The target is pyruvoyl-dependent arginine decarboxylase from Methanobacteriaceae.

Target sequence: MKIAIVSGKDEGPTRLNAFDNALTAAGIGDVNLIKVSSMLGKNTQVKDLPKLKPGAMVNCVLSSVTSSKPGDTITAVVAVAIGEKLGCVVETTGTNKDPQDLIGEANFMVNYMMEKREVEIKDIIIESASTTVENIASVVASVVYLNDEIIEG

Starting minibinder sequence: QQRIRMIYGNNFTKEQLERMIKVAKRMLKMYEKQAKKGNDEDLRDMIKFAYRYIKFLEEKYEEKQ

The predicted pose of the binder on its target:
């Protein structure tokens, strides 16, 4: 299985616009995101995000936080555990929480999921975005499931 | 029973491992407190996992010294 792991953050004039701008900053703003739960196939490979076809239907795991309260700190995290037989993805979010605490929680959770399934972890990748809100801001972190149908070119 | 192996190449720093241990110990304390209120088999499994996970992280932390 092939995935890309991305994150983004931005401000916007409305909550929807901030979220859209954060997705655009992550390279996934021009597609339709379909949220899936948490599972990766065998021997998953992490790729750089290619250019996606505008309007494509794209499966993803998505972590996001939007806030309109100036001074808030917001954080979105995804943690990816890769194994030979399968892999797992978890997401955590927080407002006014230490990003390193959220990263630690995500790592704990994804390790638990792999132990429960009795799959040895080959690698763990953790992606996060964090910012302090100026007016209205959003942060996103995502695992994007790649296939030839959604890649432009 | 298969043991979880967390493969941390050189991707996690000593500081990151220290923080992960602190977070895991906090979560363990929370689970142990909840376990005193009842007998929950899933909670017992989570506590057992937390001990193994913390031990594994502490071993990785010591390896970076």
């Amino acid at each position: 299985m092939k995935i890309a792991i991305v994150s983004g953050k931005d401000e916007g004039p409305t909550r929807l616009n901030a979220f859209d701008n954060a997705l655009t900053a992550a390279g996934i703003g021009d597609v339709n995101l379909i949220k899936v739960s948490s599972m990766l196939g065998k021997n998953t490979q992490v790729k750089d995000l290619p250019k996606l076809k505008p309007g494509a239907m794209v499966n993803c795991v998505l972590s996001s936080v939007t806030s309109s309260k100036p001074g808030d700190t917001i954080t979105a995290v995804v943690a990816v555990a890769i194994g030979e037989k399968l892999g797992c993805v978890v997401e955590t979010t927080g407002t006014n929480k230490d990003p390193q605490d959220l990263i630690g929680e995500a790592n704990f959770m994804v390790n638990y999921m792999m132990e429960k399934r009795e799959v040895e972890i080959k690698d763990i990748i953790i992606e996060s975005a964090s910012t302090t809100v100026e007016n209205i801001a959003s942060v996103v972190a995502s695992v994007v499931y790649l296939n030839d149908e959604i890649i432009e070119g | 029973q298969q043991r979880i192996r967390m493969i941390y190449g050189n991707n996690f720093t000593k500081e990151q491992l220290e923080r992960m241990i602190k977070v895991a110990k906090r979560m363990l304390k929370m689970y142990e407190k909840q376990a005193k209120k009842g007998n929950d088999e899933d909670l017992r499994d989570m506590i057992k996992f937390a001990y193994r996970y913390i031990k594994f992280l502490e071993e990785k932390y010591e390896e970076k010294q």

All structures and binding effects here are computed rather than measured, so they may be mistaken.

## A hydroxyl in a loop

What does Phe12Tyr do for the binder? The design scores about level with the starting sequence, which remains the baseline. In its loop, Phe12 only grazes the target's Asn107, while tyrosine hydrogen bonds to it. The binder's Tyr53 meanwhile loses a hydrogen bond to the backbone of target Phe108, which may cancel the gain.

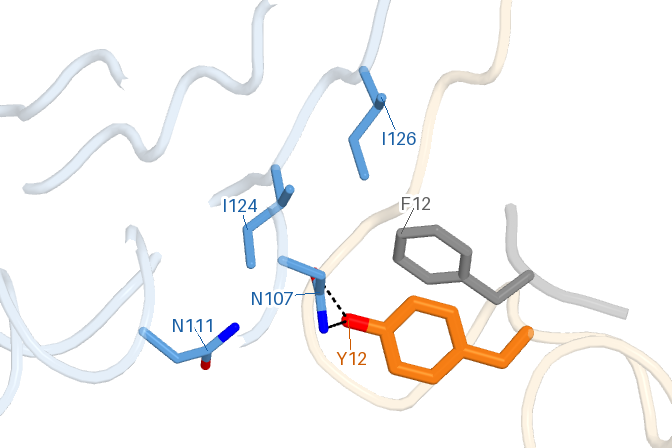
Phe12Tyr, with the old side chain gray, the new one orange, and target residues including Asn107 and Asn111 blue. Only one of the repeated predictions is pictured each time, with dashes for its possible hydrogen bonds; only those that persist from model to model count as bonds in the text.

## Smaller side chains on both helices

How does Val23Ala/Arg52Ala/Tyr53Leu fare? It is far less likely to bind, by the model, and has no reliable pose. In the baseline, Val23 rests against the target helix around Gly104, Arg52 forms a salt bridge with target Glu115, and Tyr53 packs against target Phe108 and Asn111. Trimming them together probably removes too much of the interface.

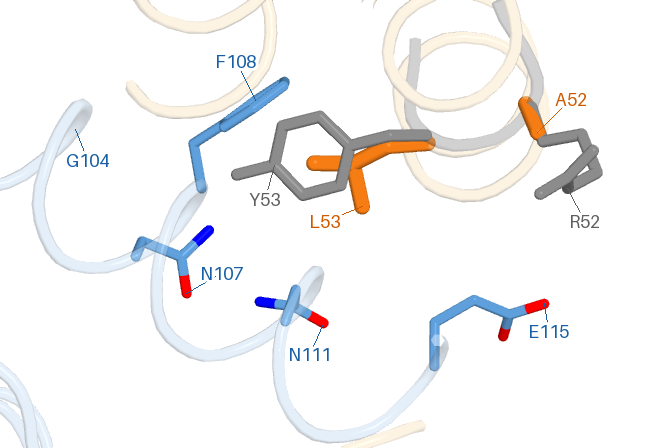
Tyr53Leu and Arg52Ala beside target Asn107, Phe108, Asn111 and Glu115.

## Two charges out, a ring in

Does Arg19Ile/Met27Phe/Asp40Thr make a difference? It is expected to bind about as well as the baseline, which stays. On the binder's first helix, Ile19 still touches target Gln100 but lacks arginine's salt bridges to Asp98 and Asp101. Phe27 keeps methionine's contact with target Phe108 and adds Glu105, perhaps compensating. The binder's loop position 40 makes no lasting contact either way.

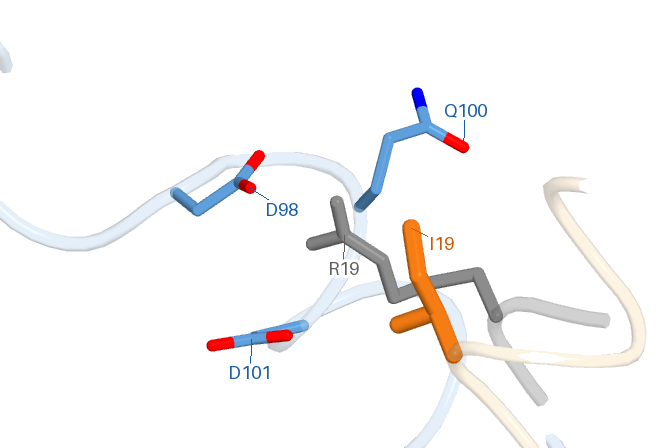
Arg19Ile near target Asp98, Gln100 and Asp101.

## Strand, loop and helix

What comes of Arg5Gly/Ile7Thr/Ala24Asn? The design scores far below the baseline and cannot be placed with confidence. Before the swaps, the binder's Arg5 has no stable contact, Ile7 skims target residues 122 to 124, and Ala24 sits against target Phe108. Glycine may loosen the binder's strand, and polar asparagine may be a poor neighbor for that ring.

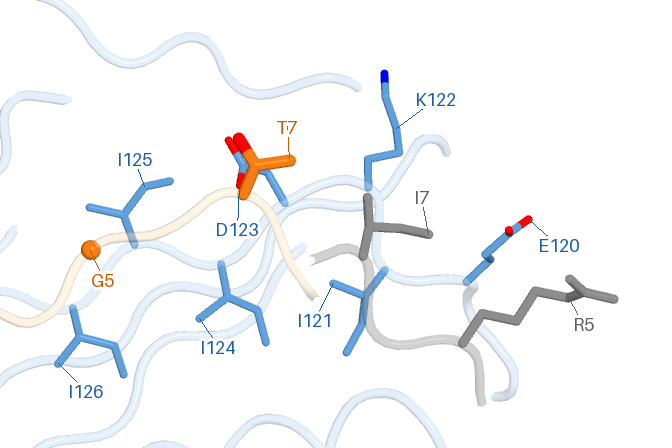
Ile7Thr and Arg5Gly laid onto the baseline pose, beside target Glu120 through Ile126.

## Polar residues on the first helix

What about Gln2Thr/Ile7Val/Val23Glu/Met27Asn? These swaps are predicted to destabilize the complex. Where the binder's Val23 packed, Glu23 puts a negative charge close to the target's acidic Asp101 and Glu105, and Asn27 loses methionine's contact with target Phe108. Repulsion and lost packing plausibly outweigh Thr2's new backbone pairing with target Ser128. The binder's Val7, like isoleucine, makes only glancing contact.

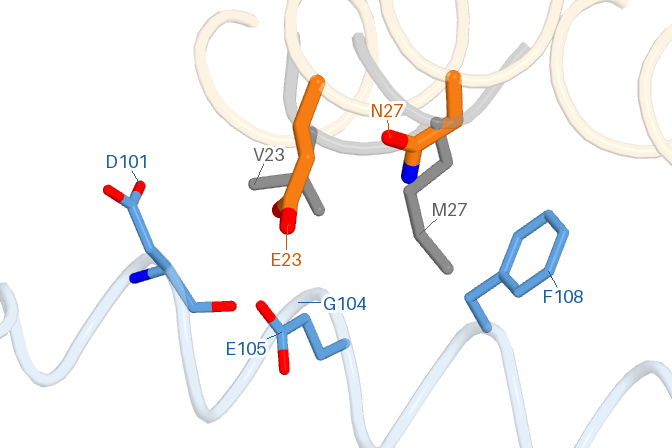
Val23Glu and Met27Asn facing target Asp101, Gly104, Glu105 and Phe108.

## Valine on the second helix

Where does Arg5Val/Tyr8Phe/Met20Gln/Phe49Val land? It is expected to be a much weaker binder, with no dependable pose. The binder's Phe49 had spanned target Phe108, Asn111, Tyr112 and Glu115, a patch that valine is probably too small to cover. The other swaps could contribute, since Met20 had leaned on target Asn107 and Tyr8 had brushed target Asn111.

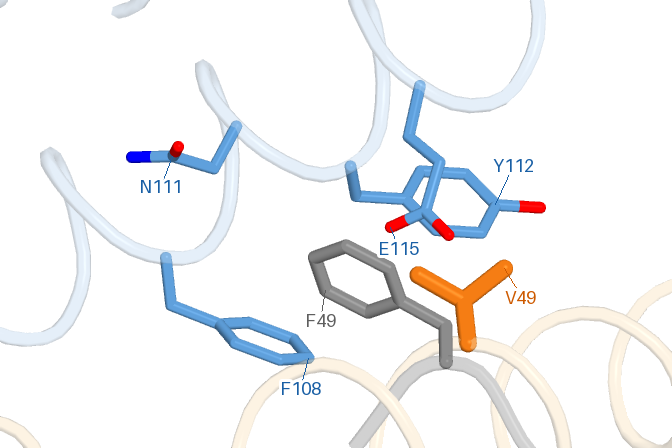
Phe49Val with target Phe108, Asn111, Tyr112 and Glu115.

## Moving a methionine

How does Gln2Phe/Met20Gln/Ala50Met compare? It scores below the baseline. Phe2, on the binder's strand, gains only a faint touch of target Ser128, and Gln20 meets target Asn107 more loosely than methionine did. Met50 still contacts target Phe108, but the binder's Tyr31 loses its packing there and Tyr53 its hydrogen bond, which suggests crowding.

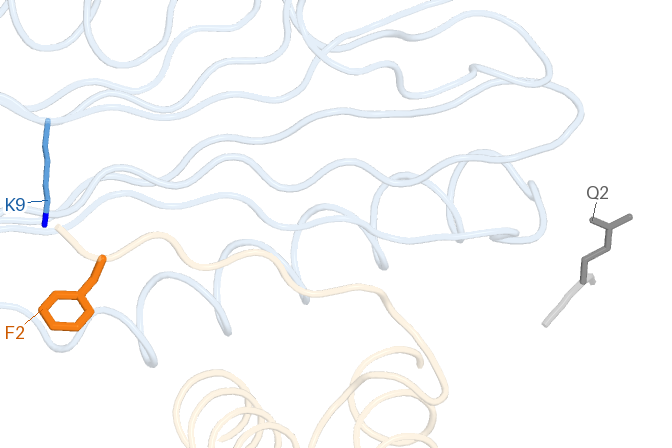
Gln2Phe near target Lys9, with the old binder laid onto the new pose.

## An aspartate in the strand

What happens with Met6Asp/Lys22Arg/Tyr53Phe? The combination is predicted to stabilize the complex and becomes the baseline. The binder's Met6 had no regular partner, whereas Asp6 pairs backbone to backbone with target Ile124. Nearby, the binder's Gln1, Gln2 and Arg5 gain contacts with target Ser7, Gln100 and Asp123, respectively.

Phe53 gives up tyrosine's hydrogen bonds but still lies against target Phe108 and Asn111, and binder position 22 remains without steady contact. A better seated strand may explain the gain, though no single swap can claim it.

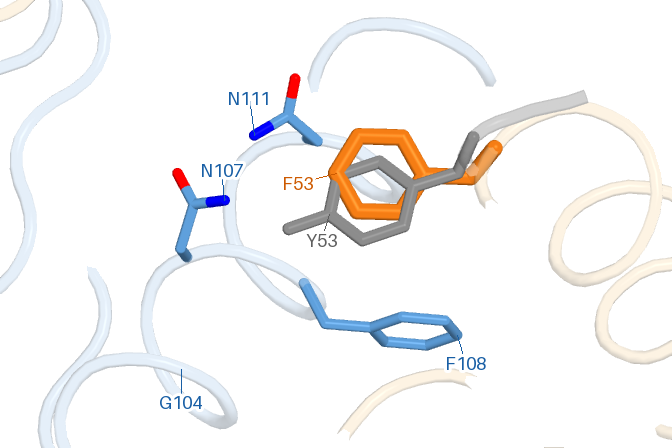
Tyr53Phe beside target Gly104, Asn107, Phe108 and Asn111.

## Neighbors on the strand

Is Ile4Val/Arg5Tyr/Ala50Gln any different from the new baseline? By the model, it is far less likely to bind, and its placement is uncertain. The binder's Ile4 had packed against target Ile103 and paired with the backbone of Ile126, while Arg5 had a salt bridge to target Asp123. Tyrosine cannot supply that charge, and Gln50 may be too large and polar for alanine's spot against target Phe108.

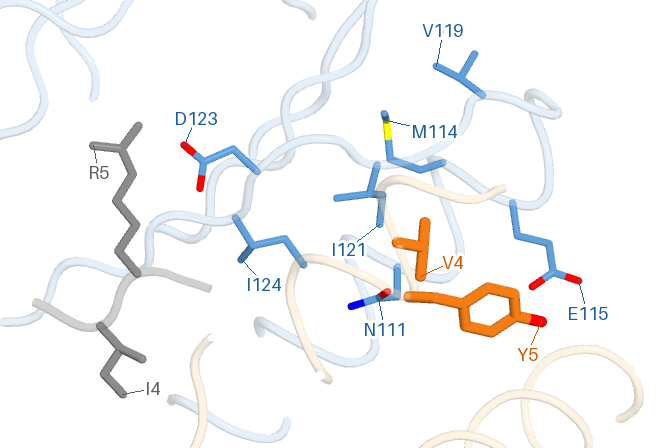
Ile4Val and Arg5Tyr laid onto the baseline pose, with target residues including Ile121, Asp123 and Ile124.

## Alanine to serine

What does Ala50Ser do alone? It is expected to make a weaker binder. Serine touches target Phe108 just as alanine does, so the contacts don't explain the drop. Burying a hydroxyl beside the ring may be costly, and a preference for a small, nonpolar residue would also fit the methionine and glutamine designs.

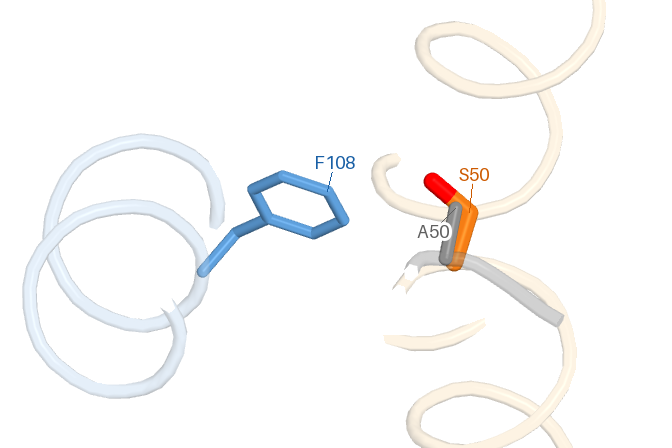
Ala50Ser against target Phe108.

## Proline and histidine

How does the model judge Gln2Glu/Ile7Pro/Arg19Ile/Phe53His? It scores far below the baseline, although many contacts survive. Glu2 still hydrogen bonds to target Gln100, Pro7 settles against target Asp123, and His53 keeps phenylalanine's partners. Ile19 loses arginine's salt bridges, but an earlier design tolerated that. Proline's rigidity or a more polar ring beside target Phe108 could matter, though the contacts leave the size of the drop unexplained.

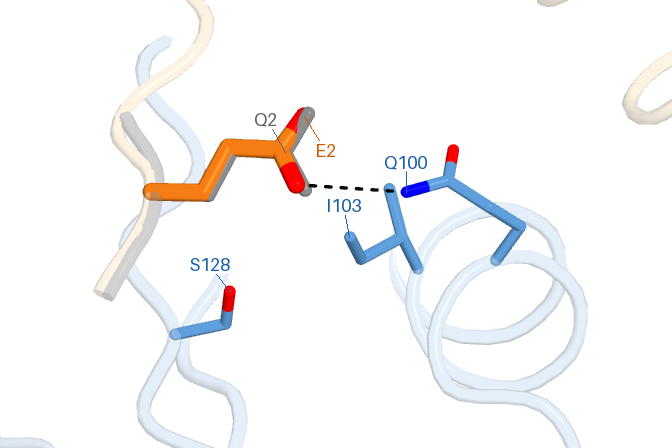
Gln2Glu near target Gln100, Ile103 and Ser128.

## A pair of glycines

What is the effect of Gln2Gly/Tyr8Gly/Arg19Gln? Predicted stability is essentially unchanged, and the baseline stays. Gly2 loses the hydrogen bond to target Gln100 but keeps backbone pairing with Ser128. In the binder's loop, Gly8 trades tyrosine's packing against target Ile121 for a backbone bond to Lys122. Gln19 replaces its salt bridges with a hydrogen bond to target Asp101. These exchanges may roughly balance.

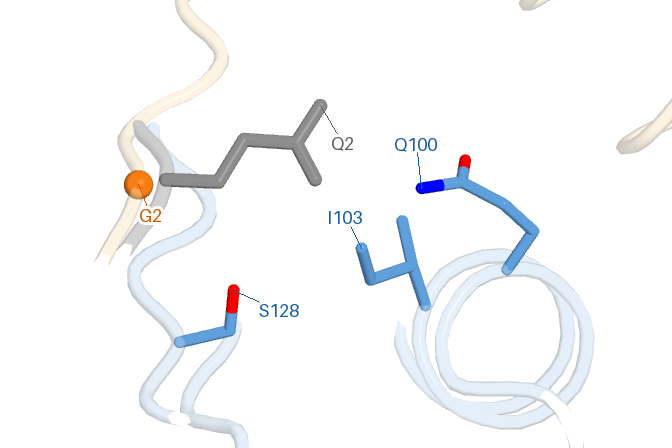
Gln2Gly beside target Gln100, Ile103 and Ser128.

## Tyrosine to phenylalanine

Does Tyr31Phe matter? It is expected to give a stronger binder and joins the baseline. Either ring on the first helix meets target Phe108, but now the binder's Met46 packs there too. This lone swap earns the credit, perhaps because removing the hydroxyl lets nonpolar side chains gather more closely around the target's ring.

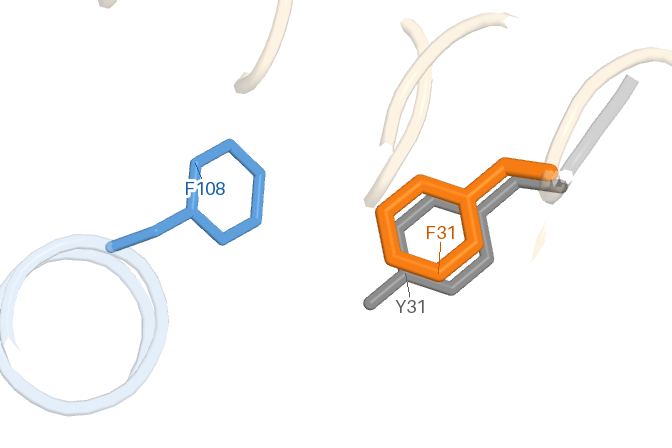
Tyr31Phe next to target Phe108.

## One ring out, another in

What follows from Tyr8Gly/Met20Phe/Arg52Lys? The design scores above the baseline and replaces it. Where the binder's Met20 reached only target Asn107, Phe20 also covers Ile103 and Gly104, where the absence of a side chain plausibly leaves room for a ring. Gly8 exchanges contacts with target Glu120 and Ile121 for backbone pairing with Lys122, and Lys52 preserves the salt bridge to target Glu115. The binder's Arg5 lets go of target Asp123. Broader packing may drive the gain, but it is not tested alone.

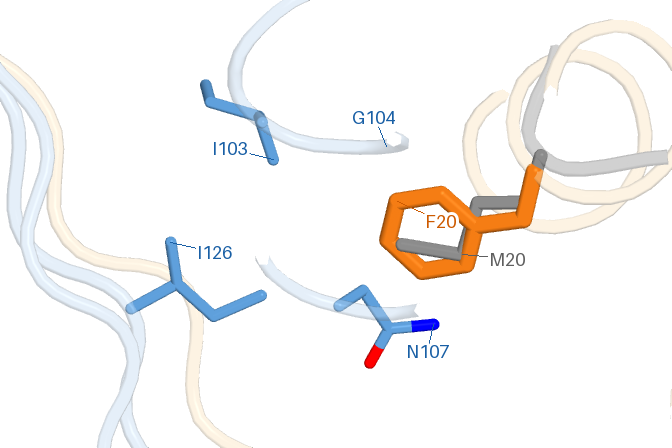
Met20Phe with target Ile103, Gly104, Asn107 and Ile126.

## Redistributing bulk

How does Ile4Phe/Asp6Gln/Ala24Leu/Phe49Ile turn out? It is predicted to destabilize the complex severely, leaving no trustworthy pose. The binder's Ile4 and Asp6 had paired with the target strand, while Ala24 and Phe49 both met target Phe108. Leucine may crowd that ring, and isoleucine may cover too little around it. Both readings fit the earlier swaps at binder positions 24 and 49.

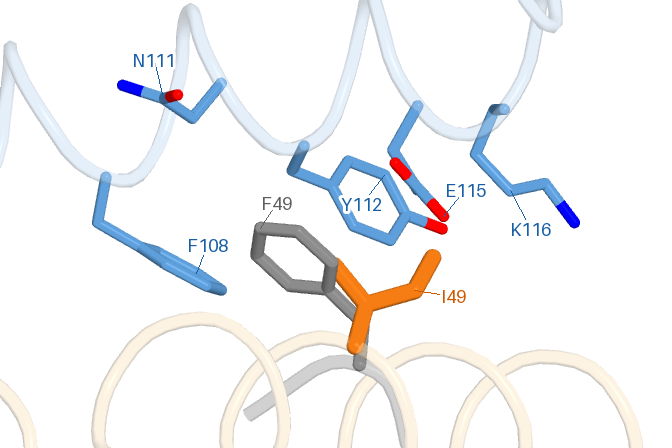
Phe49Ile among target Phe108, Asn111, Tyr112, Glu115 and Lys116.

## Familiar swaps regrouped

What does Gln2Glu/Arg19Ile/Met27Phe yield? The design is less likely to bind, by the model. Glu2 and Phe27 keep their predecessors' target partners, while Ile19 forfeits the salt bridges to target Asp98 and Asp101. The binder's Arg22 picks up Asp101, but its Val23 and Met46 lose some packing. Losing Arg19 may hurt here, although earlier designs absorbed that change.

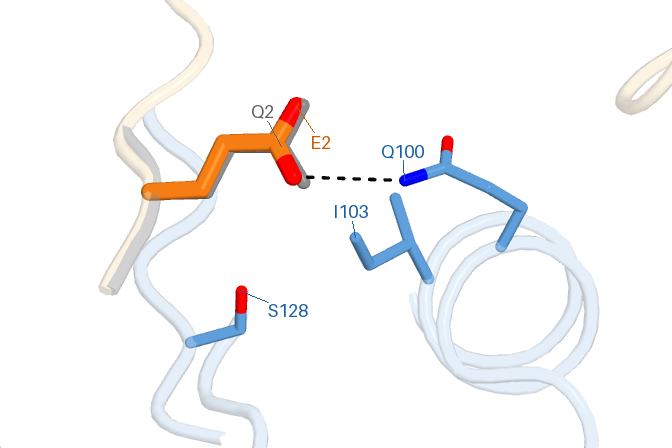
Gln2Glu with target Gln100, Ile103 and Ser128.

## The N-terminus and two rings

And Gln1Ser/Gln2Glu/Phe12Tyr/Met27Phe? This set is predicted to stabilize the complex and is carried forward. Ser1 keeps a hydrogen bond to target Ser7 but loses glutamine's touch on Ala129. Glu2 still bonds to target Gln100 and Ser128, Tyr12 gains a hydrogen bond to target Asn107, and Phe27 lies against target Glu105 and Phe108. The binder's Ile4, Ile7 and Gly8 each lose some contact, so the gain has no clear single source, especially as Phe12Tyr alone was neutral earlier.

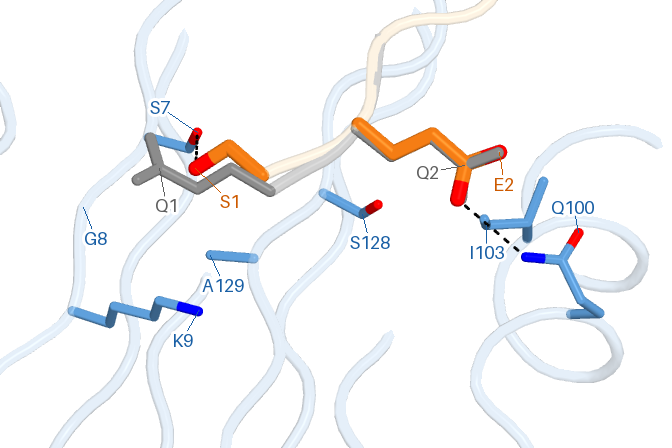
Gln2Glu and Gln1Ser near target residues including Ser7, Gln100, Ser128 and Ala129.

## What this target wants

That last design is the best overall and scores far above the start. It carries Gln1Ser/Gln2Glu/Met6Asp/Tyr8Gly/Phe12Tyr/Met20Phe/Lys22Arg/Met27Phe/Tyr31Phe/Arg52Lys/Tyr53Phe.

Final sequence: SERIRDIGGNNYTKEQLERFIRVAKRFLKMFEKQAKKGNDEDLRDMIKFAYKFIKFLEEKYEEKQ

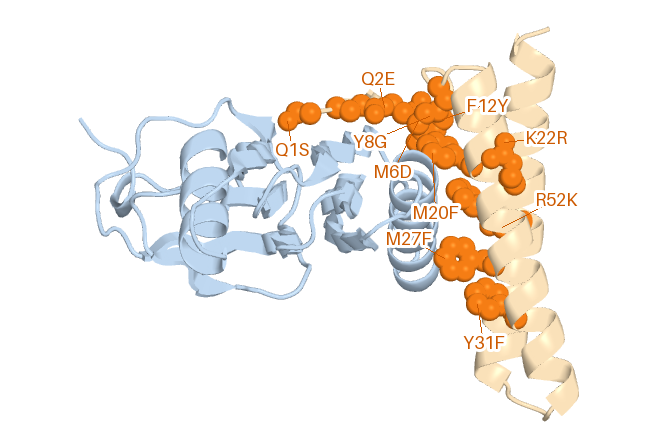
The final complex, with the target pale blue, the binder pale orange, and side chains that differ from the start as orange spheres.

The predictions favor a nonpolar pocket around target Phe108, built from phenylalanines at binder positions 27, 31, 49 and 53 and alanines at 24 and 50. Single swaps support Phe31 and Ala50, while the rest is inferred from combinations. Further along the target helix, the binder's Phe20 and Val23 cover Gly104.

They also favor a binder strand whose backbone at positions 2, 4 and 6 pairs with target Ser128, Ile126 and Ile124. Positive side chains suit the surrounding acids: binder Arg19 and Arg26 meet target Asp101, Lys52 meets Glu115, and Arg3 and Arg5 meet Glu127 and Asp123.

The modelled results argue against larger or polar residues at binder positions 24 and 50, replacing the large aromatic rings at 49 and 53, and putting a negative charge at 23, where it faces the target's own acids.